# Side-chain changes in a nanobody modelled against a bacterial orphan protein

The nanobody covered a loop-rich face of a bacterial orphan protein, where a polar stretch of asparagine, glutamine and threonine lay alongside a hydrophobic patch built around two phenylalanines. All structures and binding outcomes described here were computed, and none was measured.

Target: MDLYYVNNNSQTTGEHEVHKNGCNFMPSNKAELGMHSTCSSAVQKAKNIYPNVDGCKFCIPNCHTR

Starting nanobody: QVQLQESGGGLVQAGGSLRLSCAASGTFLSIYATGWYRQAPGKERELVAGIFKGGSTGYADSVKGRFTISRDNAKNTVYLQMNSLKPEDTAVYYCAVSKNDDFLRERGIYYWGQGTQVTVSS

Predicted structure:
């Protein structure tokens, strides 16, 4: 299980990026998503906050789609 | 109009150090995130380091522990301190400014500098 966060700032294309604790590129302005056993679970939780989300290509590449 | 002026590149022997500067005019770097990208001949441009709008920093694994990004808001300048340089660090280094925290993707970059050459000889 890992702690996850979602960036409160959207990217230019509209997505809010999800990061796992320990990410090399962790944003300052983020909301905590809690502990999750998979990045898919964290991304789904983030969708409760923002309609467009995606995983960080550096720390959770398996959940990075765009 | 916004302009980014990089400086501090050059030729250095392996194990040496350089400090790159990116001075901005026409805007304030404090309202943006800033990244450093590099491109070696025949390779894709890659993110090396970034400083988020809120001040936290990040580094690619290949440079972590050797490079340090910092921002001086009073001078409107972002720096990249590069230590323990290796021939593999040879590239053109670009300052990249993004709205919000978009610097992780090239398509999120608002302003690019012209680049400064860093050459590390063995």

Residues were numbered sequentially along each chain, without an antibody numbering scheme. In the starting model, CDR3 met both regions and CDR2 lay along target residues 24–28. Framework L47 rested on target F25 and F58, while framework D61 and K64 hydrogen-bonded to target N24. Each step altered the incumbent, the best design so far, and was compared with it. All changes were in the nanobody.

## Step 1: Y59K, F103S, L104M, R107H

In CDR3, F103 packed against target F25, L104 against F25 and F58, and R107 grazed T13, E15 and R66. CDR2's Y59 lightly touched target N24 and F25. Predicted binding was reduced, and no reliable pose emerged. Serine may have stripped cover from the hydrophobic patch, although the four changes could not be separated.

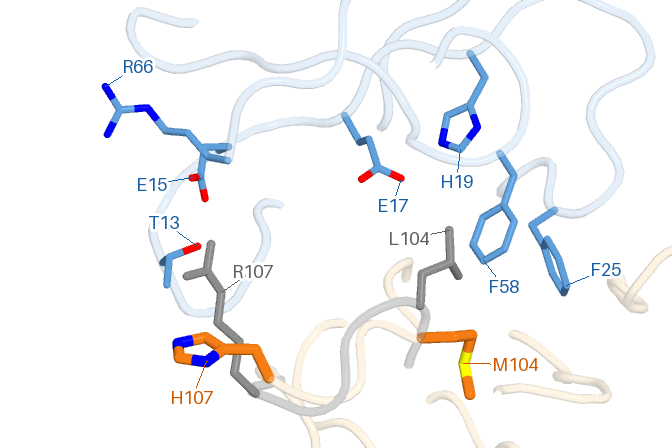
R107H and L104M near target E15, F25 and F58, overlaid on the earlier pose, with old side chains gray, new ones orange and target residues blue. Only one of the repeated predictions is pictured each time, with dashes for its possible hydrogen bonds; some don't hold up in repeat predictions, and the text doesn't count them.

## Step 2: G50H, G58D

Both CDR2 glycines lay close to target F25, and G58 also brushed N24. The variant was inferior by the score and could not be placed with confidence. There may have been little room for side chains here, particularly a charged one beside an aromatic ring.

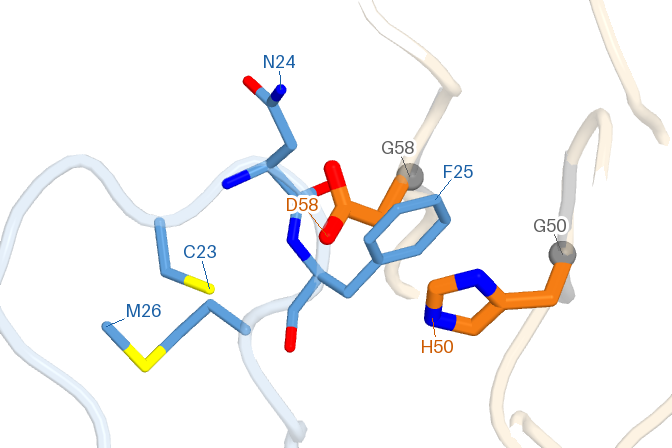
G58D and G50H near target N24 and F25, overlaid on the earlier pose.

## Step 3: G50Y, F52I, R105N, R107H

CDR2's F52 lay against target F25, M26 and P27, and CDR3's R105 packed on target Q11 and formed a salt bridge with E15. G50 and R107 made only glancing contacts. Predicted binding fell, leaving the pose uncertain. Crowding at position 50, the missing ring or the lost charges could each have contributed.

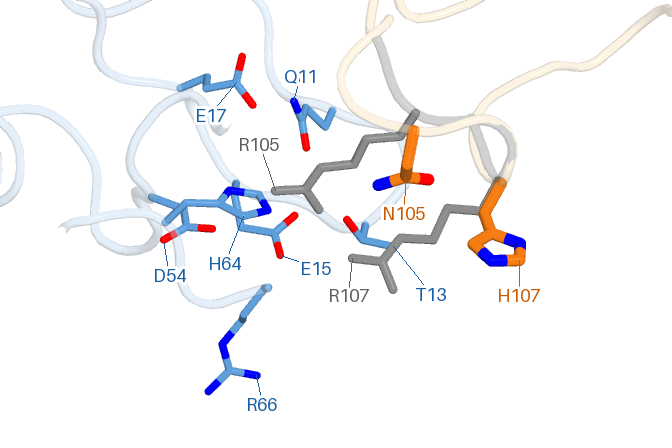
R105N and R107H near target Q11, E15 and R66, overlaid on the earlier pose.

## Step 4: D101I

CDR3's D101 hydrogen-bonded to target N7 and N9. This single change was inferior by the score and yielded no dependable pose. Isoleucine's side chain cannot accept hydrogen bonds, so it probably suited these amides poorly.

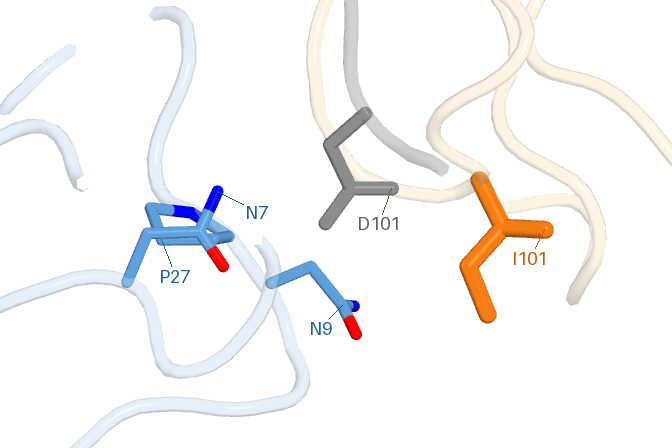
D101I beside target N7 and N9.

## Step 5: R105Y, G108D

R105 held its salt bridge to target E15, while G108, also in CDR3, only skimmed target T12. Predicted binding was greatly improved, and the variant became the incumbent.

Y105 packed against target Q11, E17, K57 and H64, hydrogen-bonding to E17 and the K57 backbone. D108 packed on target Q11 and T12 and bonded to T12's side chain and backbone. Nanobody D102 gave up those T12 bonds for one to Q11, ending up near the like-charged target E17. The Y59 backbone gained a bond to target N24, and S56 lost its bond to the M26 backbone. A ring with a polar tip and a new anchor on T12 plausibly outweighed the salt bridge, though neither change was tested alone.

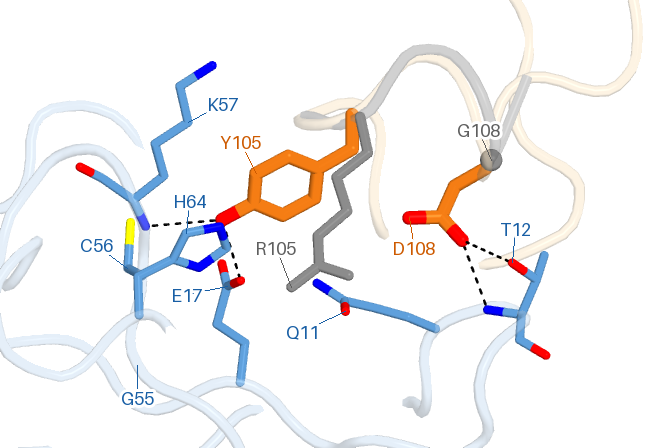
R105Y and G108D among target Q11, T12, E17, K57 and H64.

## Step 6: G54L, Y105W

CDR2's G54 grazed target S28, and Y105 occupied the site between target E17, K57 and H64. The pair was far inferior by the score, with no trustworthy pose. Tryptophan is bulkier than tyrosine and lacks its hydroxyl, but leucine might also have strained CDR2.

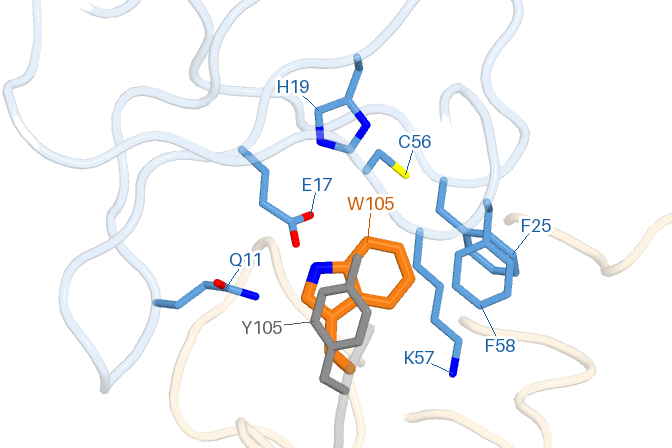
Y105W near target Q11, E17 and K57.

## Step 7: F52T, N100L, L104A, Y105R

F52 and L104 covered the target's hydrophobic patch, and Y105 bonded to target E17 and K57. CDR3's N100 bonded to the target S10 backbone and packed on Q11. Predicted binding dropped sharply, and the nanobody could not be positioned reliably. Hydrophobic cover and polar anchors were removed together, so no single cause stood out.

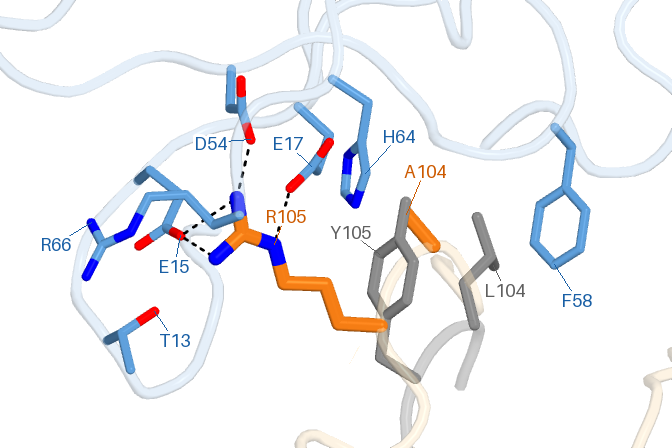
Y105R and L104A near target E15, E17 and F58.

## Step 8: F52I, Y59N, N100Q, L104F

F52 and L104 both packed on target F25, the Y59 backbone bonded to target N24, and N100 reached the target S10 backbone. By the score the variant was far inferior, and its pose was unresolved. Positions 52 and 104 stayed hydrophobic, hinting that shape mattered too, although the other two changes may have contributed.

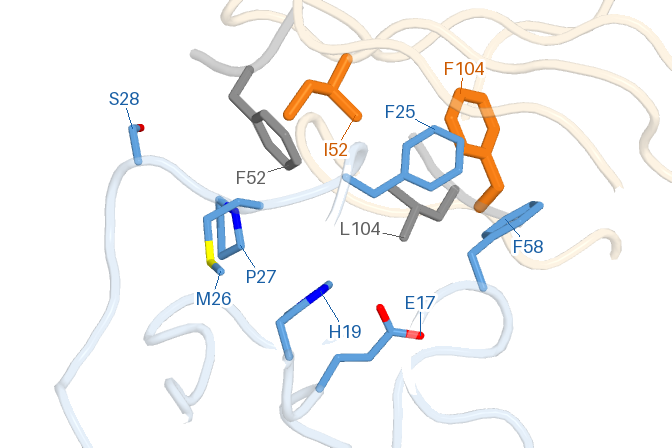
L104F and F52I near target F25, P27 and F58.

## Step 9: S56N

In the incumbent, CDR2's S56 packed and hydrogen-bonded against target S28. The change was superior by the score and was carried forward. N56 kept the packing and a backbone-mediated bond to target S28, added packing on P27, and bonded to the M26 and P27 backbone. The longer amide apparently reached main-chain groups that serine had left unpaired.

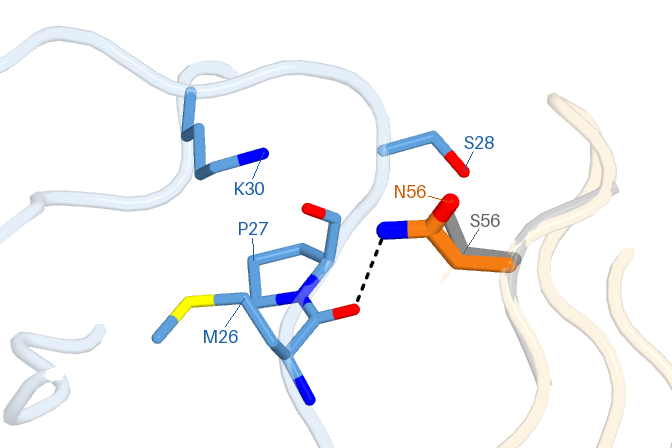
S56N alongside target M26, P27 and S28.

## Step 10: G55T, Y59M, Y105V, D108N

CDR2's G55 brushed target S28, while Y59, Y105 and D108 bonded to target N24, E17 and T12, respectively. Predicted binding was greatly reduced. All four replacements made only faint contact, and nanobody D102 switched from target Q11 back to the T12 backbone. Valine was probably too short for its site, and asparagine did not reproduce aspartate's bonds in this combination.

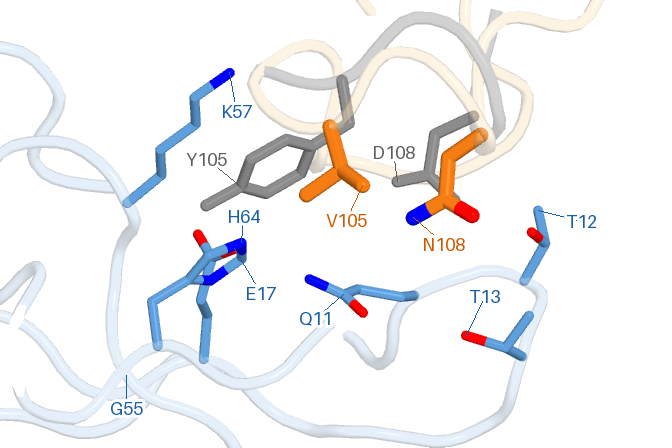
Y105V and D108N near target Q11, T12, E17 and K57.

## Step 11: R107Y

R107 now hydrogen-bonded to target Q11 and packed against R66. The substitution proved far inferior by the score and gave no convincing pose. In this background, the loop may have relied on arginine's bond to Q11 or on its charge, which offset nearby nanobody aspartates.

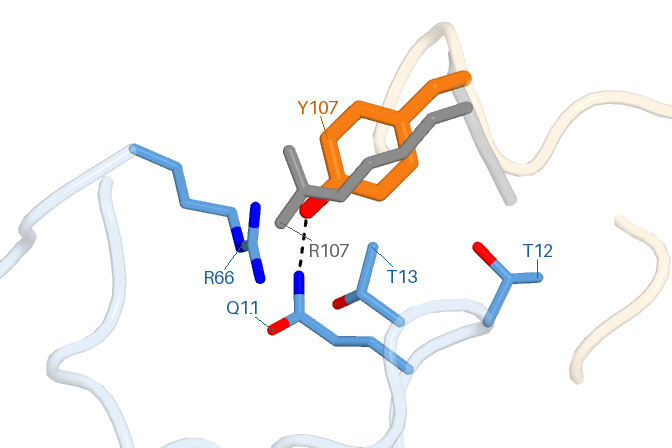
R107Y near target Q11, T13 and R66.

## Step 12: Y105M

Y105 packed on target Q11, E17, K57 and H64 and bonded to E17 and K57. Replacing it greatly reduced predicted binding. Methionine still touched target K57 and H64 but lost both hydrogen bonds and the Q11 and E17 packing, and nanobody N100 stopped packing on Q11. This isolated change suggested that hydrophobic bulk could not substitute for the ring and its hydroxyl.

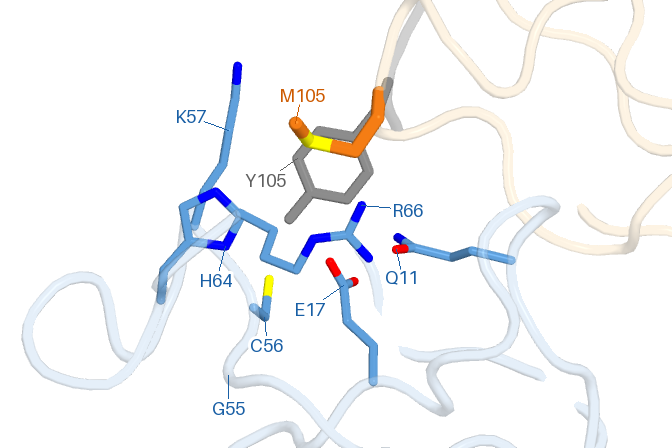
Y105M among target Q11, E17, K57 and H64.

## Step 13: F103I, D108L

F103 rested on target F25, and D108 anchored to target T12. The variant scored as far inferior. I103 kept no stable contact, L108 merely grazed target Q11 and T13, and nanobody F52 lost its packing on F25, M26 and P27. New hydrogen bonds from nanobody D101 and D102 apparently could not offset the loosening of both regions.

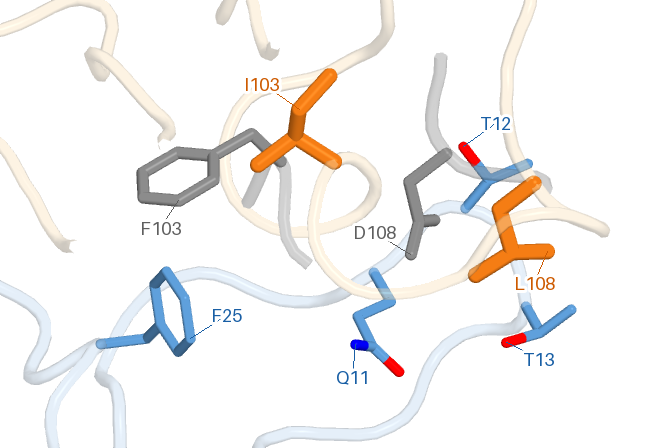
D108L and F103I near target T12 and F25.

## Step 14: L104V

L104 packed against target F25 and F58. Predicted binding was much reduced. Valine touched the same two rings, and only nanobody D102's packing on target Q11 disappeared, so the contacts did not explain the size of the loss. The shorter, β-branched side chain may have fitted less snugly.

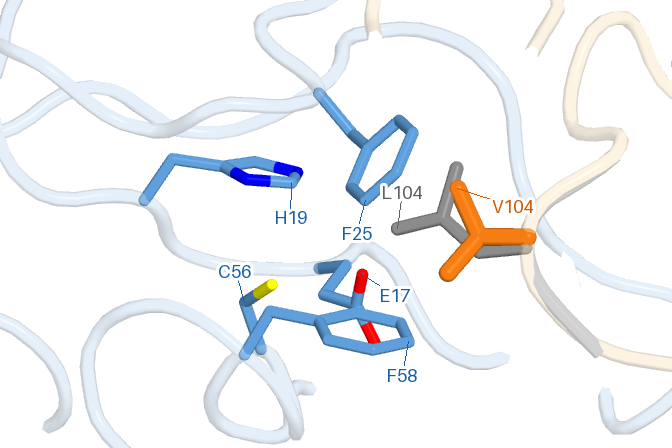
L104V against target F25 and F58.

## Step 15: F52I, Y105K

F52 lay over target F25, M26 and P27, and Y105 sat beside target E17 and K57. The result was far inferior by the score, without a credible pose. Lysine might have paired with E17, but it offered no ring, and both regions lost an aromatic contact at once.

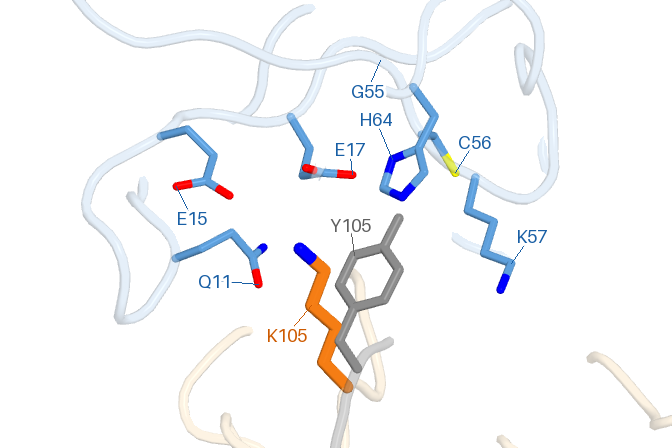
Y105K near target E15, E17 and K57.

## Step 16: N56S, Y105M

N56 bonded to the backbone of target M26 and P27, and Y105 to target E17 and K57. A large reduction in predicted binding followed, and the pose became uncertain. This agreed with steps 9 and 12, which had separately favored asparagine and tyrosine.

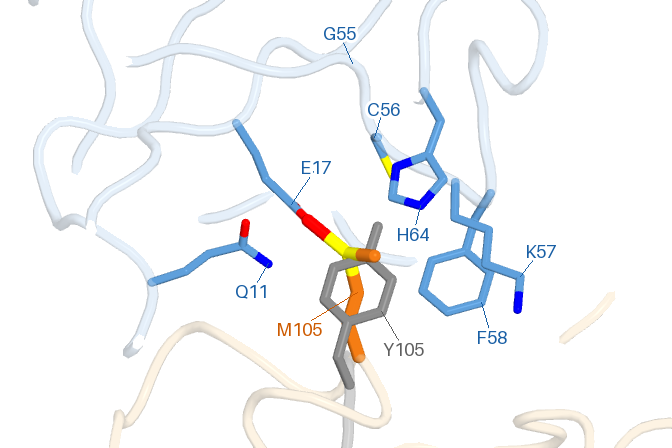
Y105M near target E17, K57 and H64.

## Step 17: F52L, G54S, D101G, F103L

F52 and F103 packed on target F25, G54 skimmed target S28, and D101 bonded to and packed against target N9. The combination was far inferior by the score and lacked a well-defined pose. Leucines may have replaced the rings poorly, while glycine removed the side chain that held N9.

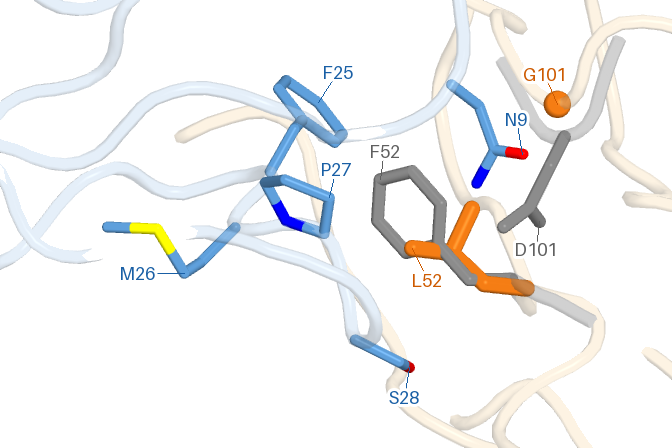
F52L and D101G near target N9, F25 and P27, overlaid on the earlier pose.

## Step 18: N56T, Y59Q, R107I, D108W

The original residues all made hydrogen bonds to the target: N56 to M26, P27 and S28, Y59 to N24, R107 to Q11, and D108 to T12. Predicted binding declined steeply. T56 only packed on target S28, Q59 made slight contact, I107 made none consistently, and W108 packed on target T12 and T13. Nanobody D102 moved from Q11 to T12, and N100 lost its S10 bond. Packing seemed a poor exchange for this polar network.

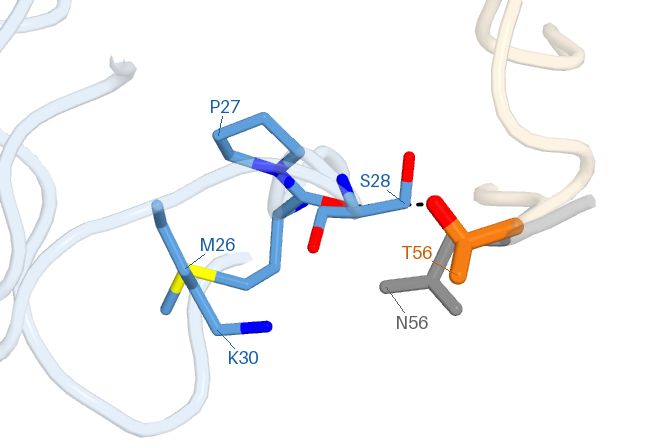
N56T beside target M26, P27 and S28.

## Step 19: F52Y, D102N, R107Y, Y110D

F52 packed on target F25, M26 and P27. D102 and R107 both bonded to target Q11, with D102 near the like-charged E17 and R107 against R66. CDR3's Y110 had no consistent contact. Predicted binding was improved, and all four changes entered the incumbent.

Y52 retained the packing and added a bond to the target F25 backbone. N102 bonded to target N7 and the S10 backbone and packed on Q11, without the charge conflict. Y107 packed on target T13 and bonded to T12 through its backbone, while D110 stayed away from the target and N100 lost its Q11 packing. Since R107Y alone had been far inferior, its companions either outweighed its cost or altered its setting, perhaps by neutralizing position 102.

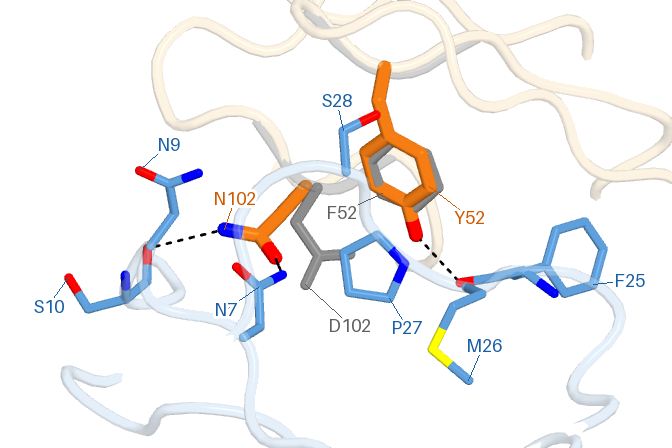
F52Y and D102N near target N7, S10, F25 and P27.

## The resulting design and what the predictions favor

The step 19 variant was the best overall, far superior to the start by the score, with a confidently predicted interface. It carried F52Y, S56N, D102N, R105Y, R107Y, G108D and Y110D.

Final nanobody: QVQLQESGGGLVQAGGSLRLSCAASGTFLSIYATGWYRQAPGKERELVAGIYKGGNTGYADSVKGRFTISRDNAKNTVYLQMNSLKPEDTAVYYCAVSKNDNFLYEYDIDYWGQGTQVTVSS

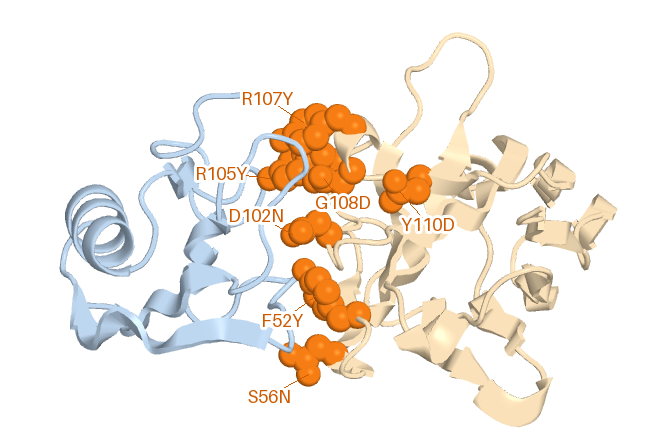
The final complex, with the target pale blue, the nanobody pale orange and side chains differing from the start as orange spheres.

On the target's F25 and F58 patch, the predictions favored close-fitting hydrophobic cover from nanobody L47, F103, L104 and an aromatic residue at 52. Around it, N56 paired with the target's M26 and P27 backbone, while Y59, D61 and K64 held target N24. Tyrosine was preferred at 105, supplying both packing and hydrogen bonds near target E17, K57 and H64. Along target residues 7–12, the preference was for compact polar side chains: N100, D101, N102 and D108. Tyrosine at 107 was favored only in combination.

The clearest things to avoid, each tested alone, were isoleucine at 101, valine at 104, methionine at 105 and tyrosine at 107 without accompanying changes. Evidence from combined changes also argued, less firmly, against removing the rings at 52 and 103, placing hydrophobic residues at 108, or adding side chains to the CDR2 glycines.